Designing an antibody against a bacterial DUF302 protein

The target is a bacterial DUF302 domain-containing protein: MSQFTFAVTSPEGFDATVARVTEALKDEGFGVLTTIDVAATLKAKLGLERSPYIILGACNPQFAHQALEAEPDIGALLPCNVVVREEAEGKVGVLFMDPAAVLGMVANPDVERLGNEVAAKLRRVAEALSA

The starting antibody Fv, with each chain numbered sequentially: VH: EVQLQQSGPELVQPGASVKISCKTSGYSFINLLIHWVKQSHGKSLEWIGGISLVNGKTSYKQSFKDKATLTVDKSSSTAYMELNSLTSEDSAVYYCATNPYLYWGQGTLVTVSA VL: DILLTQSPAILSVSPGERVSFSCRASQSVDIVLHWFQQRINGSPRLLIEYAKTLASGIPSRFSGSGSGTDFTLTINSVESEDIADYYCQQLSDTPYTFGSGTKLEIK

Co-folded model of the target and the binder:
């Protein structure tokens, strides 16, 4: 597992997991602003078949506002991406961008505390989804 | 692998200043903020402050704002902490560590003797 | 400042025993609490991040639990190499305070 992510395995199927992730994010103040269906895109553009893989761009407006005030260029690292994907043996994984690690690249002490707070919220989302 | 190498032990007189270095090596997204921590003999760890290796921006615990000065040399990936107006209460081991504290330096012993 | 109170100050156990360390915060730190081990003459080593996540390379006999103000570090079967001081730290708000520590001794 990479240094900039954390992940859980969902006990439910792919579509049900996407719905649960969206609701759990909402409970922590995140709206899903963007969605990238990777499997559908690769099929449409290249004719490739692959297992389901979707990227959800999650945004907490309070976090986004504070981060942009502290670091105007931070938008290149936003929103907080959450991946839902089908893995080996039909398991469904949910992979989160770790804000504490990713925003640490910004190297701004004011953003550090904010990253820790947002990471706590996303880790609670992950716990709500775990098998 | 990320490593934090601190400068060696210091024996100094009261009223003097000392400057401790913390050189980072190895690549990691998480080692761009360097935190400094004090540990007096037989006592717990106390956060002093942090500094960005990228732009030198600092954050200090209020009690250390007049005691410690954090700086960086970006070209050498080295963070520094200067302690001024030393007293026996400043005798401690001082550590540097990365955010989120995955890597710690080996510590620098500062002894302030009469 | 957020005060972290660790108890007990000293734990004396036999090898193979289960041991638990307590850390209580003066106000909620959510799950932004980490646990460190410090062996004699060593630097602190991260054991647990975000209350319960085992850090890379840390043996599975270590585990963490808790949220808000009440946190526990557990070693399910103590080994001789676990002789050390154990500290909690919150990173919820500055200054990033540490607990007073718990010393683990092996009988």
């Amino acid at each position: 597992m990479s240094q900039f992510t954390f992940a859980v395995t969902s006990p439910e199927g792919f579509d049900a997991t996407v719905a649960r992730v969206t609701e759990a994010l909402k409970d922590e103040g995140f709206g899903v602003l963007t969605t990238i269906d990777v499997a559908a895109t690769l099929k449409a553009k290249l004719g490739l078949e692959r297992s389901p893989y979707i990227i959800l761009g999650a945004c907490n407006p309070q976090f986004a506002h504070q981060a942009l005030e502290a670091e105007p260029d931070i938008g290149a690292l936003l929103p907080c991406n959450v991946v839902v994907r089908e893995e080996a043996e039909g398991k469904v994984g949910v992979l989160f961008m770790d804000p504490a690690a990713v925003l640490g690249m910004v190297a701004n002490p004011d953003v550090e505390r904010l990253g820790n707070e947002v990471a706590a919220k996303l880790r609670r989302v992950a716990e709500a989804l775990s098998a | 692998e990320v490593q934090l190498q601190q400068s060696g032990p210091e024996l100094v007189q009261p009223g003097a200043s000392v400057k401790i270095s913390c050189k980072t090596s190895g690549y990691s997204f998480i080692n761009l903020l360097i935190h400094w921590v004090k540990q007096s003999h037989g006592k717990s760890l106390e956060w002093i402050g942090g500094i960005s290796l990228v732009n030198g921006k600092t954050s200090y615990k209020q009690s250390f704002k007049d005691k410690a000065t954090l700086t960086v040399d970006k070209s050498s990936s080295t963070a520094y902490m200067e302690l001024n107006s030393l007293t026996s209460e400043d005798s401690a081991v001082y550590y540097c560590a990365t955010n989120p504290y995955l890597y710690w330096g080996q510590g620098t012993l500062v002894t302030v003797s009469a | 400042d957020i005060l972290l109170t660790q108890s007990p100050a000293i734990l004396s156990v036999s090898p193979g025993e289960r041991v638990s360390f307590s850390c209580r915060a003066s106000q909620s730190v959510d799950i932004v609490l980490h646990w460190f081990q410090q062996r004699i003459n060593g630097s602190p080593r991260l054991l647990i991040e975000y209350a319960k996540t085992l850090a890379s390379g840390i043996p599975s006999r270590f585990s963490g639990s808790g949220s808000g103000t009440d946190f526990t570090l557990t070693i399910n079967s103590v080994e001789s190499e676990d002789i050390a001081d154990y500290y909690c730290q919150q990173l919820s708000d500055t200054p990033y305070t540490f607990g007073s520590g718990t010393k683990l001794e092996i009988k």

All structures and binding changes here are computed predictions, not experimental observations.

1. Light-chain Ile31 rests on the target's Ala120, and light-chain Tyr50 on its Ala119 and Arg123. Is Ile31Val/Tyr50Arg an upgrade? Prediction: no, a steep downgrade. No reliable bound structure emerges, so the starting sequence remains the working design. Placing a positive charge beside Arg123 may be the trouble.

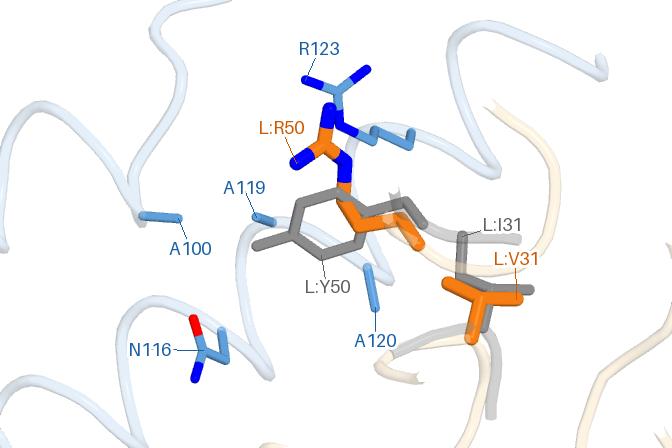
Light-chain Ile31Val/Tyr50Arg near target Ala120 and Arg123, with old side chains gray, new ones orange and target residues blue. Dashes in these pictures mark polar contacts in a single prediction; the description keeps to bonds found in a majority of the models.

2. Heavy-chain Asn99 hydrogen-bonds to target Glu112, and light-chain Tyr50 lies against target Ala119 and Arg123. Is Asn99Phe/Tyr50Phe better, worse or a tie? Prediction: better, and it becomes the working design. Phe99 lies against Glu112, Phe50 keeps the tyrosine's partners, and both reach target Asn116. Broader contact with this helix may outweigh the lost hydrogen bond.

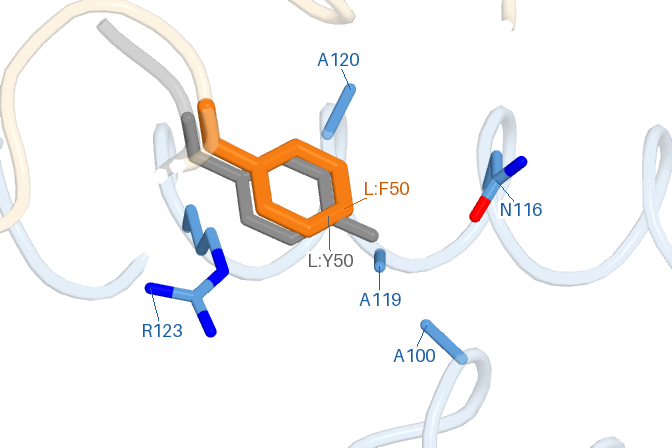
Light-chain Tyr50Phe with target Asn116, Ala119 and Arg123.

3. Heavy-chain Phe29 touches target Met105, while heavy-chain Ser52 hydrogen-bonds to the backbone of target Ala107. Does Phe29Trp/Ser52Ala reduce binding? Prediction: yes, it does, so the working design stands. Trp29 meets target Phe4 instead, Ala52 cannot make the hydrogen bond, and heavy-chain Ile30 and Val54 lose contacts. Either swap could be loosening this edge.

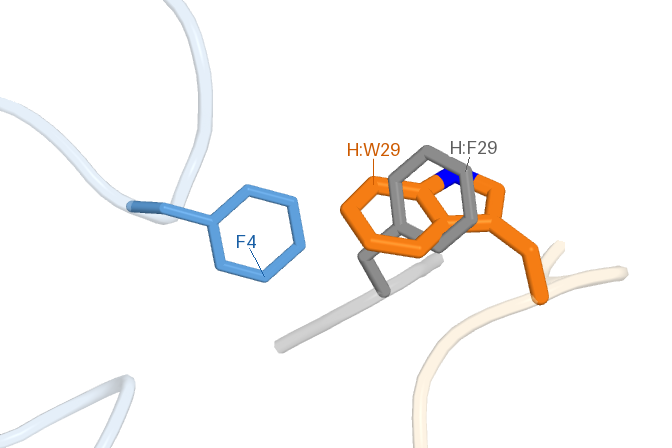
Heavy-chain Phe29Trp with target Phe4, the old binder overlaid on the new pose.

4. Heavy-chain Ser52 bonds to target Ala107, heavy-chain Pro100 has no lasting contact, and light-chain Thr53 hydrogen-bonds to target Arg123. What happens to binding with Ser52Trp/Pro100Gln/Thr53Val? Prediction: it likely goes up, and all three swaps are kept. The antibody shifts, and Trp52 spreads across target Val106 through Pro109 and Glu112, hydrogen-bonding to the Gly104 and Val106 backbone. Gln100 bonds to the target's Ala100 backbone, and Val53 rests against Arg123. Covering the loop with a large ring plausibly contributes.

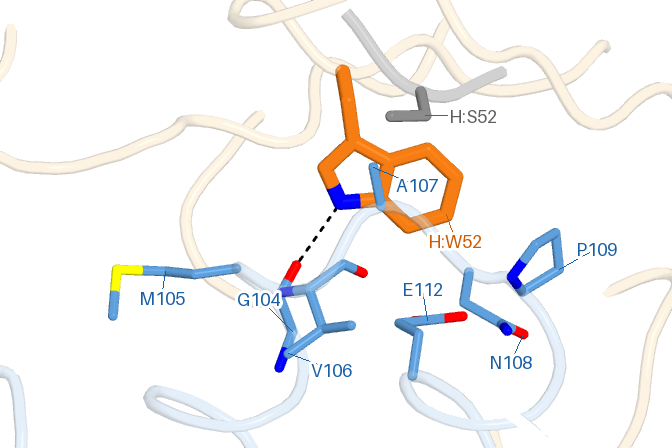
Heavy-chain Ser52Trp with the target stretch from Gly104 to Pro109, and Glu112.

5. Heavy-chain Asn55 grazes target Ala107, heavy-chain Ser59 touches target Pro109, and light-chain Tyr96 hydrogen-bonds to target Glu112. What would you expect Asn55Leu/Ser59Ala/Tyr96Trp to do to binding? Prediction: probably weaken it greatly, so the variant is dropped. Leu55 and Ala59 contact the same partners, and Trp96 touches Glu112 and target Arg113 without the hydrogen bond. Heavy-chain Trp52 also loses Glu112, suggesting that the bulkier ring disturbs this site.

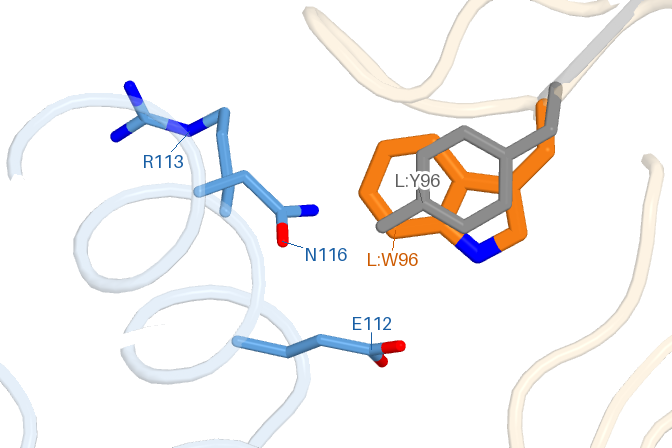
Light-chain Tyr96Trp with target Glu112, Arg113 and Asn116.

6. Light-chain Thr94 only brushes target Arg113. With Thr94Tyr, does the antibody hold on any differently? Prediction: yes, it holds on better, and this becomes the working design. Tyr94 lies against target Pro109 and Arg113 and hydrogen-bonds to target Glu112, while light-chain Tyr96 gains a bond to target Asn116. This lone swap earns the credit, probably by filling space that threonine cannot reach.

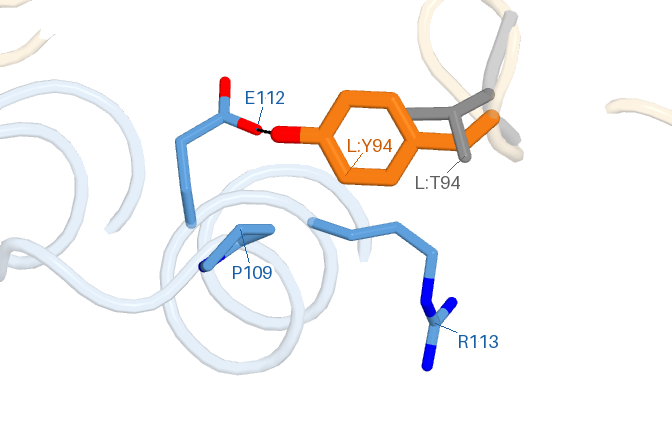
Light-chain Thr94Tyr with target Pro109, Glu112 and Arg113.

7. Light-chain Phe50 covers target Ala119, Ala120 and Arg123, light-chain Lys52 forms a salt bridge with target Glu127, and light-chain Tyr94 bonds to target Glu112. Is Phe50Val/Lys52His/Tyr94Lys an upgrade? Prediction: no, a major downgrade, and it is discarded. Val50 loses Ala119, and His52 hardly reaches Glu127. Lys94 pairs with Glu112, but its charge apparently cannot make up for the lost rings and the broken bridge.

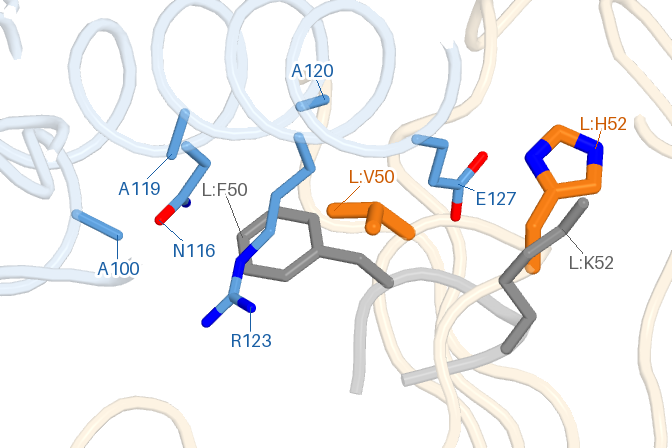
Light-chain Phe50Val/Lys52His with target Ala119, Ala120, Arg123 and Glu127.

8. Light-chain Ser92 skims target Arg113, while light-chain Tyr94 engages target Pro109, Glu112 and Arg113. Would you tag Ser92Gly/Tyr94Ser better, worse or a tie? Prediction: worse, leaving the working design unchanged. Both new residues only graze Arg113, and light-chain Tyr96 loses its bond to target Asn116. Serine, like threonine, seems too short for position 94.

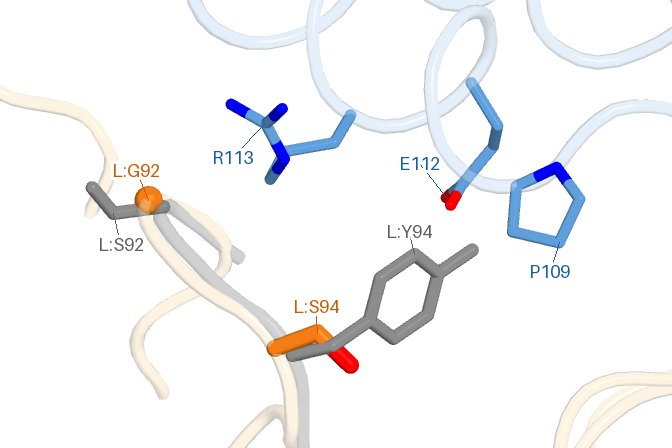
Light-chain Ser92Gly/Tyr94Ser with target Pro109, Glu112 and Arg113.

9. Heavy-chain Trp52 covers the target's Gly104 to Pro109 stretch, and light-chain Tyr94 meets Pro109 and target Glu112. Does Trp52Ser/Tyr94Leu reduce binding? Prediction: yes, so neither swap stays. The antibody shifts, Ser52 holds only target Ala107, and Leu94 scarcely touches target Arg113. Removing both rings probably costs more than the new contacts elsewhere return.

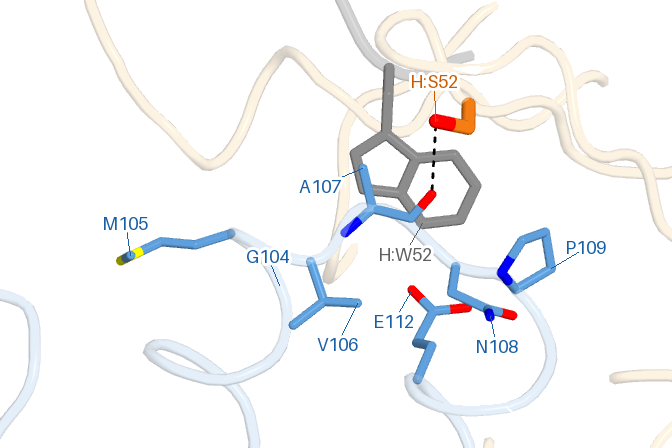
Heavy-chain Trp52Ser with target Gly104 through Pro109, and Glu112.

10. Heavy-chain Ile30 touches target Met105, heavy-chain Asn55 grazes target Ala107, and light-chain Tyr96 hydrogen-bonds to target Glu112 and Asn116. What happens to binding with Ile30Gln/Asn55His/Tyr96Pro? Prediction: it likely falls sharply, and the variant is set aside. Gln30 and Pro96 make no lasting contact, His55 remains marginal, and heavy-chain Leu33 and Trp52 lose Glu112. The missing tyrosine may unsettle the whole cluster around that glutamate.

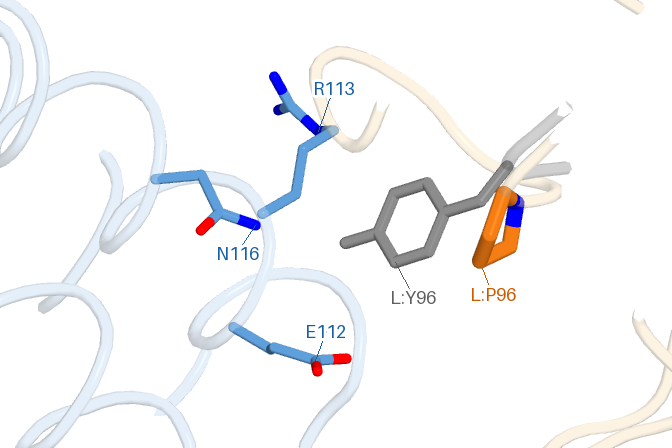
Light-chain Tyr96Pro with target Glu112, Arg113 and Asn116.

11. Heavy-chain Ser59 sits against target Pro109. What, if anything, would you expect Ser59Ala alone to do to binding? Prediction: probably nothing, and the working design keeps serine. Alanine makes the same contact, so the hydroxyl seems dispensable. That points to the other swaps as the cause of the loss in variant 5.

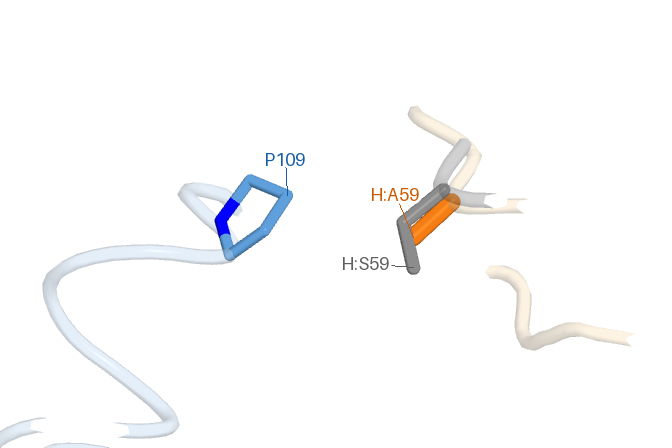
Heavy-chain Ser59Ala with target Pro109.

12. Heavy-chain Trp52 grips the target loop around Val106, and light-chain Tyr96 bonds to target Glu112 and Asn116. With Trp52Leu/Tyr96Leu, does the antibody hold on any differently? Prediction: yes, it loses much of its hold, and the variant is rejected. The complex cannot be modelled with confidence. Leucine offers neither a flat ring nor a side-chain hydrogen bond, which may matter at either position.

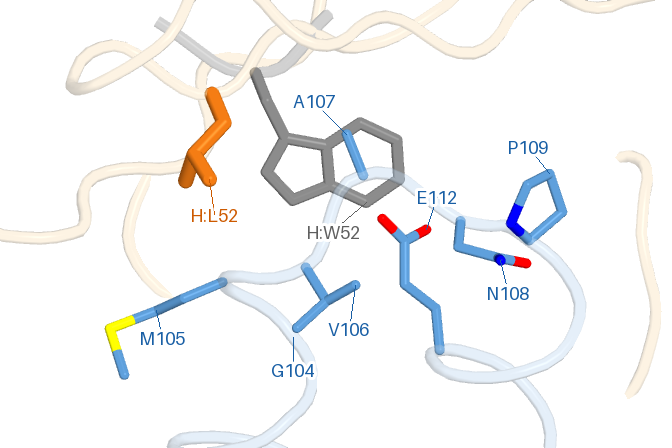
Heavy-chain Trp52Leu with target Gly104 through Pro109, and Glu112.

13. Heavy-chain Gln100 bonds to the target's Ala100 backbone, light-chain Ile31 touches target Ala120, and light-chain Tyr94 bonds to target Glu112. Is Gln100Lys/Ile31Leu/Tyr94Phe an upgrade? Prediction: no, more of a sidegrade, and the working design stays. Lys100 forms a salt bridge with target Asp98, Leu31 moves to target Arg124, and Phe94 keeps target Pro109 and Arg113 but loses the hydrogen bond. The ring may matter more than its hydroxyl, though gains and losses could be cancelling.

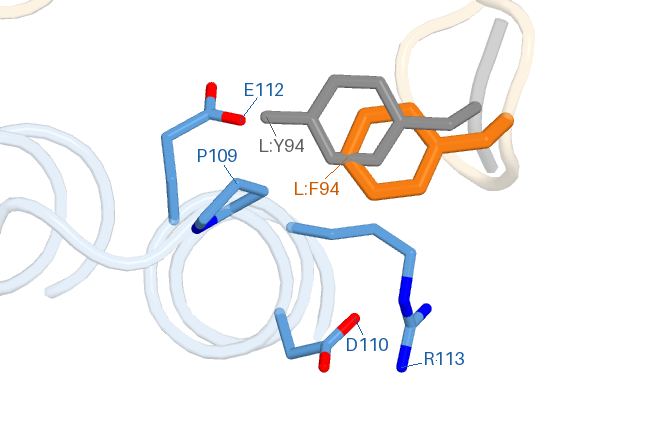
Light-chain Tyr94Phe with target Pro109, Glu112 and Arg113.

14. Light-chain Asp30 forms a salt bridge with target Arg124, and the backbone of light-chain Leu91 hydrogen-bonds to target Asn116. Is Asp30Gln/Leu91Phe better, worse or a tie? Prediction: much worse, so it goes no further. Gln30 offers Arg124 only a neutral hydrogen bond, while Phe91 keeps the backbone bond and presses against Asn116. The lost charge pair is a plausible cause, as is crowding by the ring.

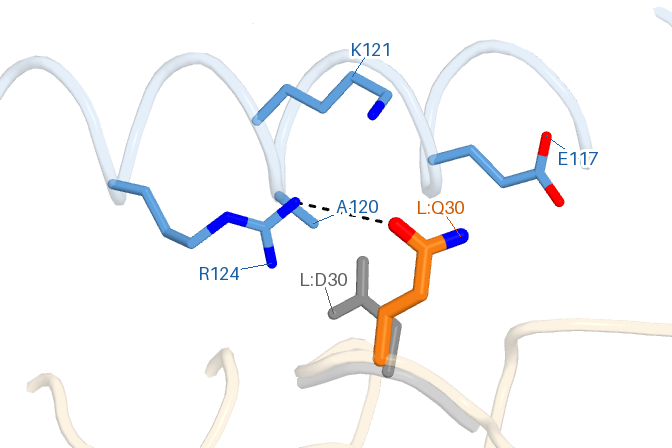
Light-chain Asp30Gln with target Lys121 and Arg124.

15. Heavy-chain Tyr27 and Ser28 have no stable contact with the target, and light-chain Leu91 bonds to target Asn116 through its backbone. Does Tyr27Asn/Ser28Thr/Leu91Arg reduce binding? Prediction: no, it increases it, and this becomes the working design. Asn27 and Thr28 still make no stable contact, and Arg91 keeps the same backbone bond. The contacts do not explain the gain.

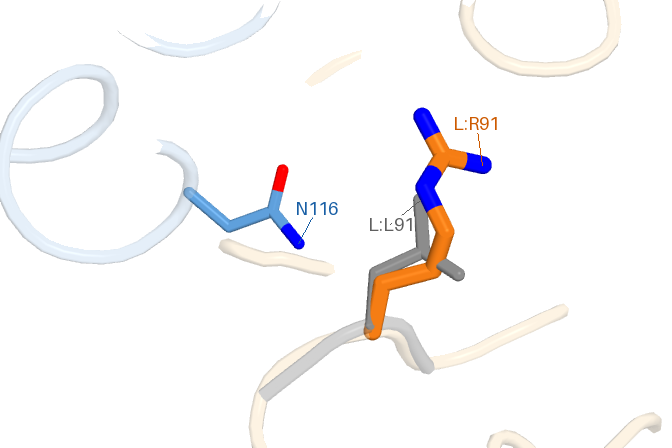
Light-chain Leu91Arg with target Asn116.

16. Heavy-chain Phe99 now rests on target Gln3, and light-chain Phe50 on target Ala119, Ala120 and Arg123. What happens to binding with Phe99Tyr/Phe50Thr? Prediction: it likely drops steeply, and both phenylalanines stay. Tyr99 adds a hydrogen bond to Gln3, but Thr50 retains only Arg123. Uncovering the alanines is the likelier cause, as their small side chains leave a surface suited to a ring.

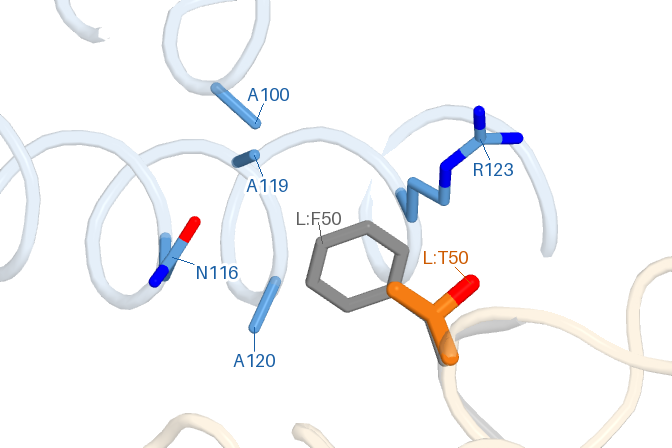
Light-chain Phe50Thr with target Ala119, Ala120 and Arg123.

17. Heavy-chain Gln100 bonds to the target's Ala100 backbone, light-chain Val53 touches target Arg123, and light-chain Arg91 bonds to target Asn116. What would you expect Gln100Asn/Val53Thr/Arg91Leu to do to binding? Prediction: probably weaken it, so the working design is retained. Thr53 regains its hydrogen bond to Arg123 and Leu91 keeps the backbone bond, but Asn100 loses its bond to Ala100. Asparagine may be too short, although either reversion could also contribute.

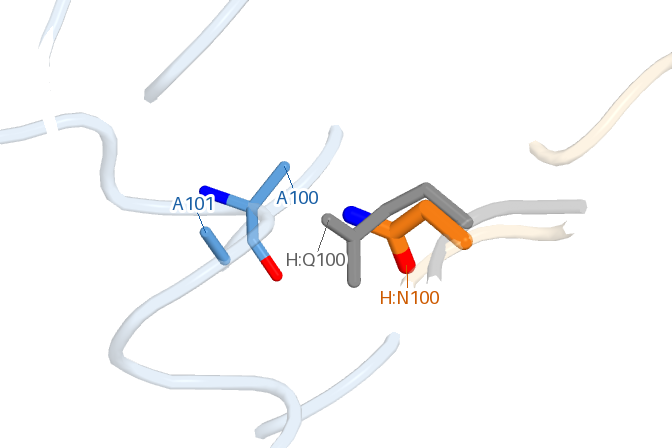
Heavy-chain Gln100Asn with target Ala100 and Ala101.

The best design is variant 15, with a confidently modelled interface and predicted binding far better than at the start. It carries heavy-chain Tyr27Asn/Ser28Thr/Ser52Trp/Asn99Phe/Pro100Gln and light-chain Tyr50Phe/Thr53Val/Leu91Arg/Thr94Tyr.

Its sequences are: VH: EVQLQQSGPELVQPGASVKISCKTSGNTFINLLIHWVKQSHGKSLEWIGGIWLVNGKTSYKQSFKDKATLTVDKSSSTAYMELNSLTSEDSAVYYCATFQYLYWGQGTLVTVSA VL: DILLTQSPAILSVSPGERVSFSCRASQSVDIVLHWFQQRINGSPRLLIEFAKVLASGIPSRFSGSGSGTDFTLTINSVESEDIADYYCQQRSDYPYTFGSGTKLEIK

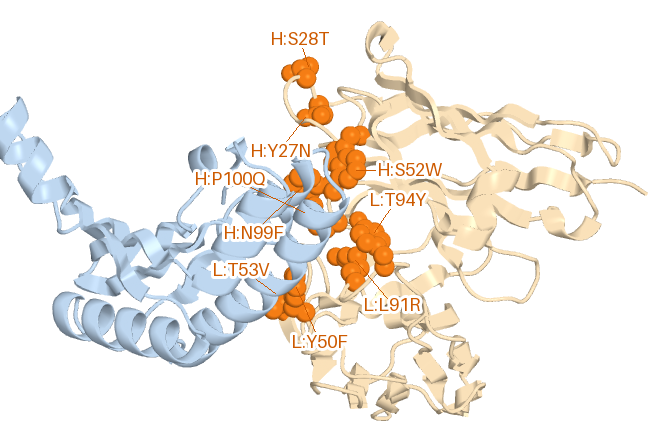
The final complex, with the target pale blue, the antibody pale orange and side chains that differ from the start as orange spheres.

For this target, the predictions favor aromatic rings over its loop and neighboring helix. Heavy-chain Trp52 covers the target loop around Ala107 and bonds to its backbone. Light-chain Tyr94 and Tyr96 converge on target Glu112, with phenylalanine possibly tolerated at 94, and light-chain Phe50 covers target Ala119, Ala120 and Arg123. Heavy-chain position 100 appears to need a long polar side chain to reach target Ala100, while heavy-chain position 59 accepts serine or alanine.

The predicted interface also keeps complementary charges: light-chain Asp30, Glu49 and Lys52 face target Arg124, Arg123 and Glu127, respectively. The predictions argue against neutralizing light-chain Asp30 or Lys52, removing the rings at heavy-chain 52 or light-chain 50 and 94, and replacing light-chain Tyr96, even with tryptophan. Most of these swaps are tested alongside others, so their individual effects remain inferences.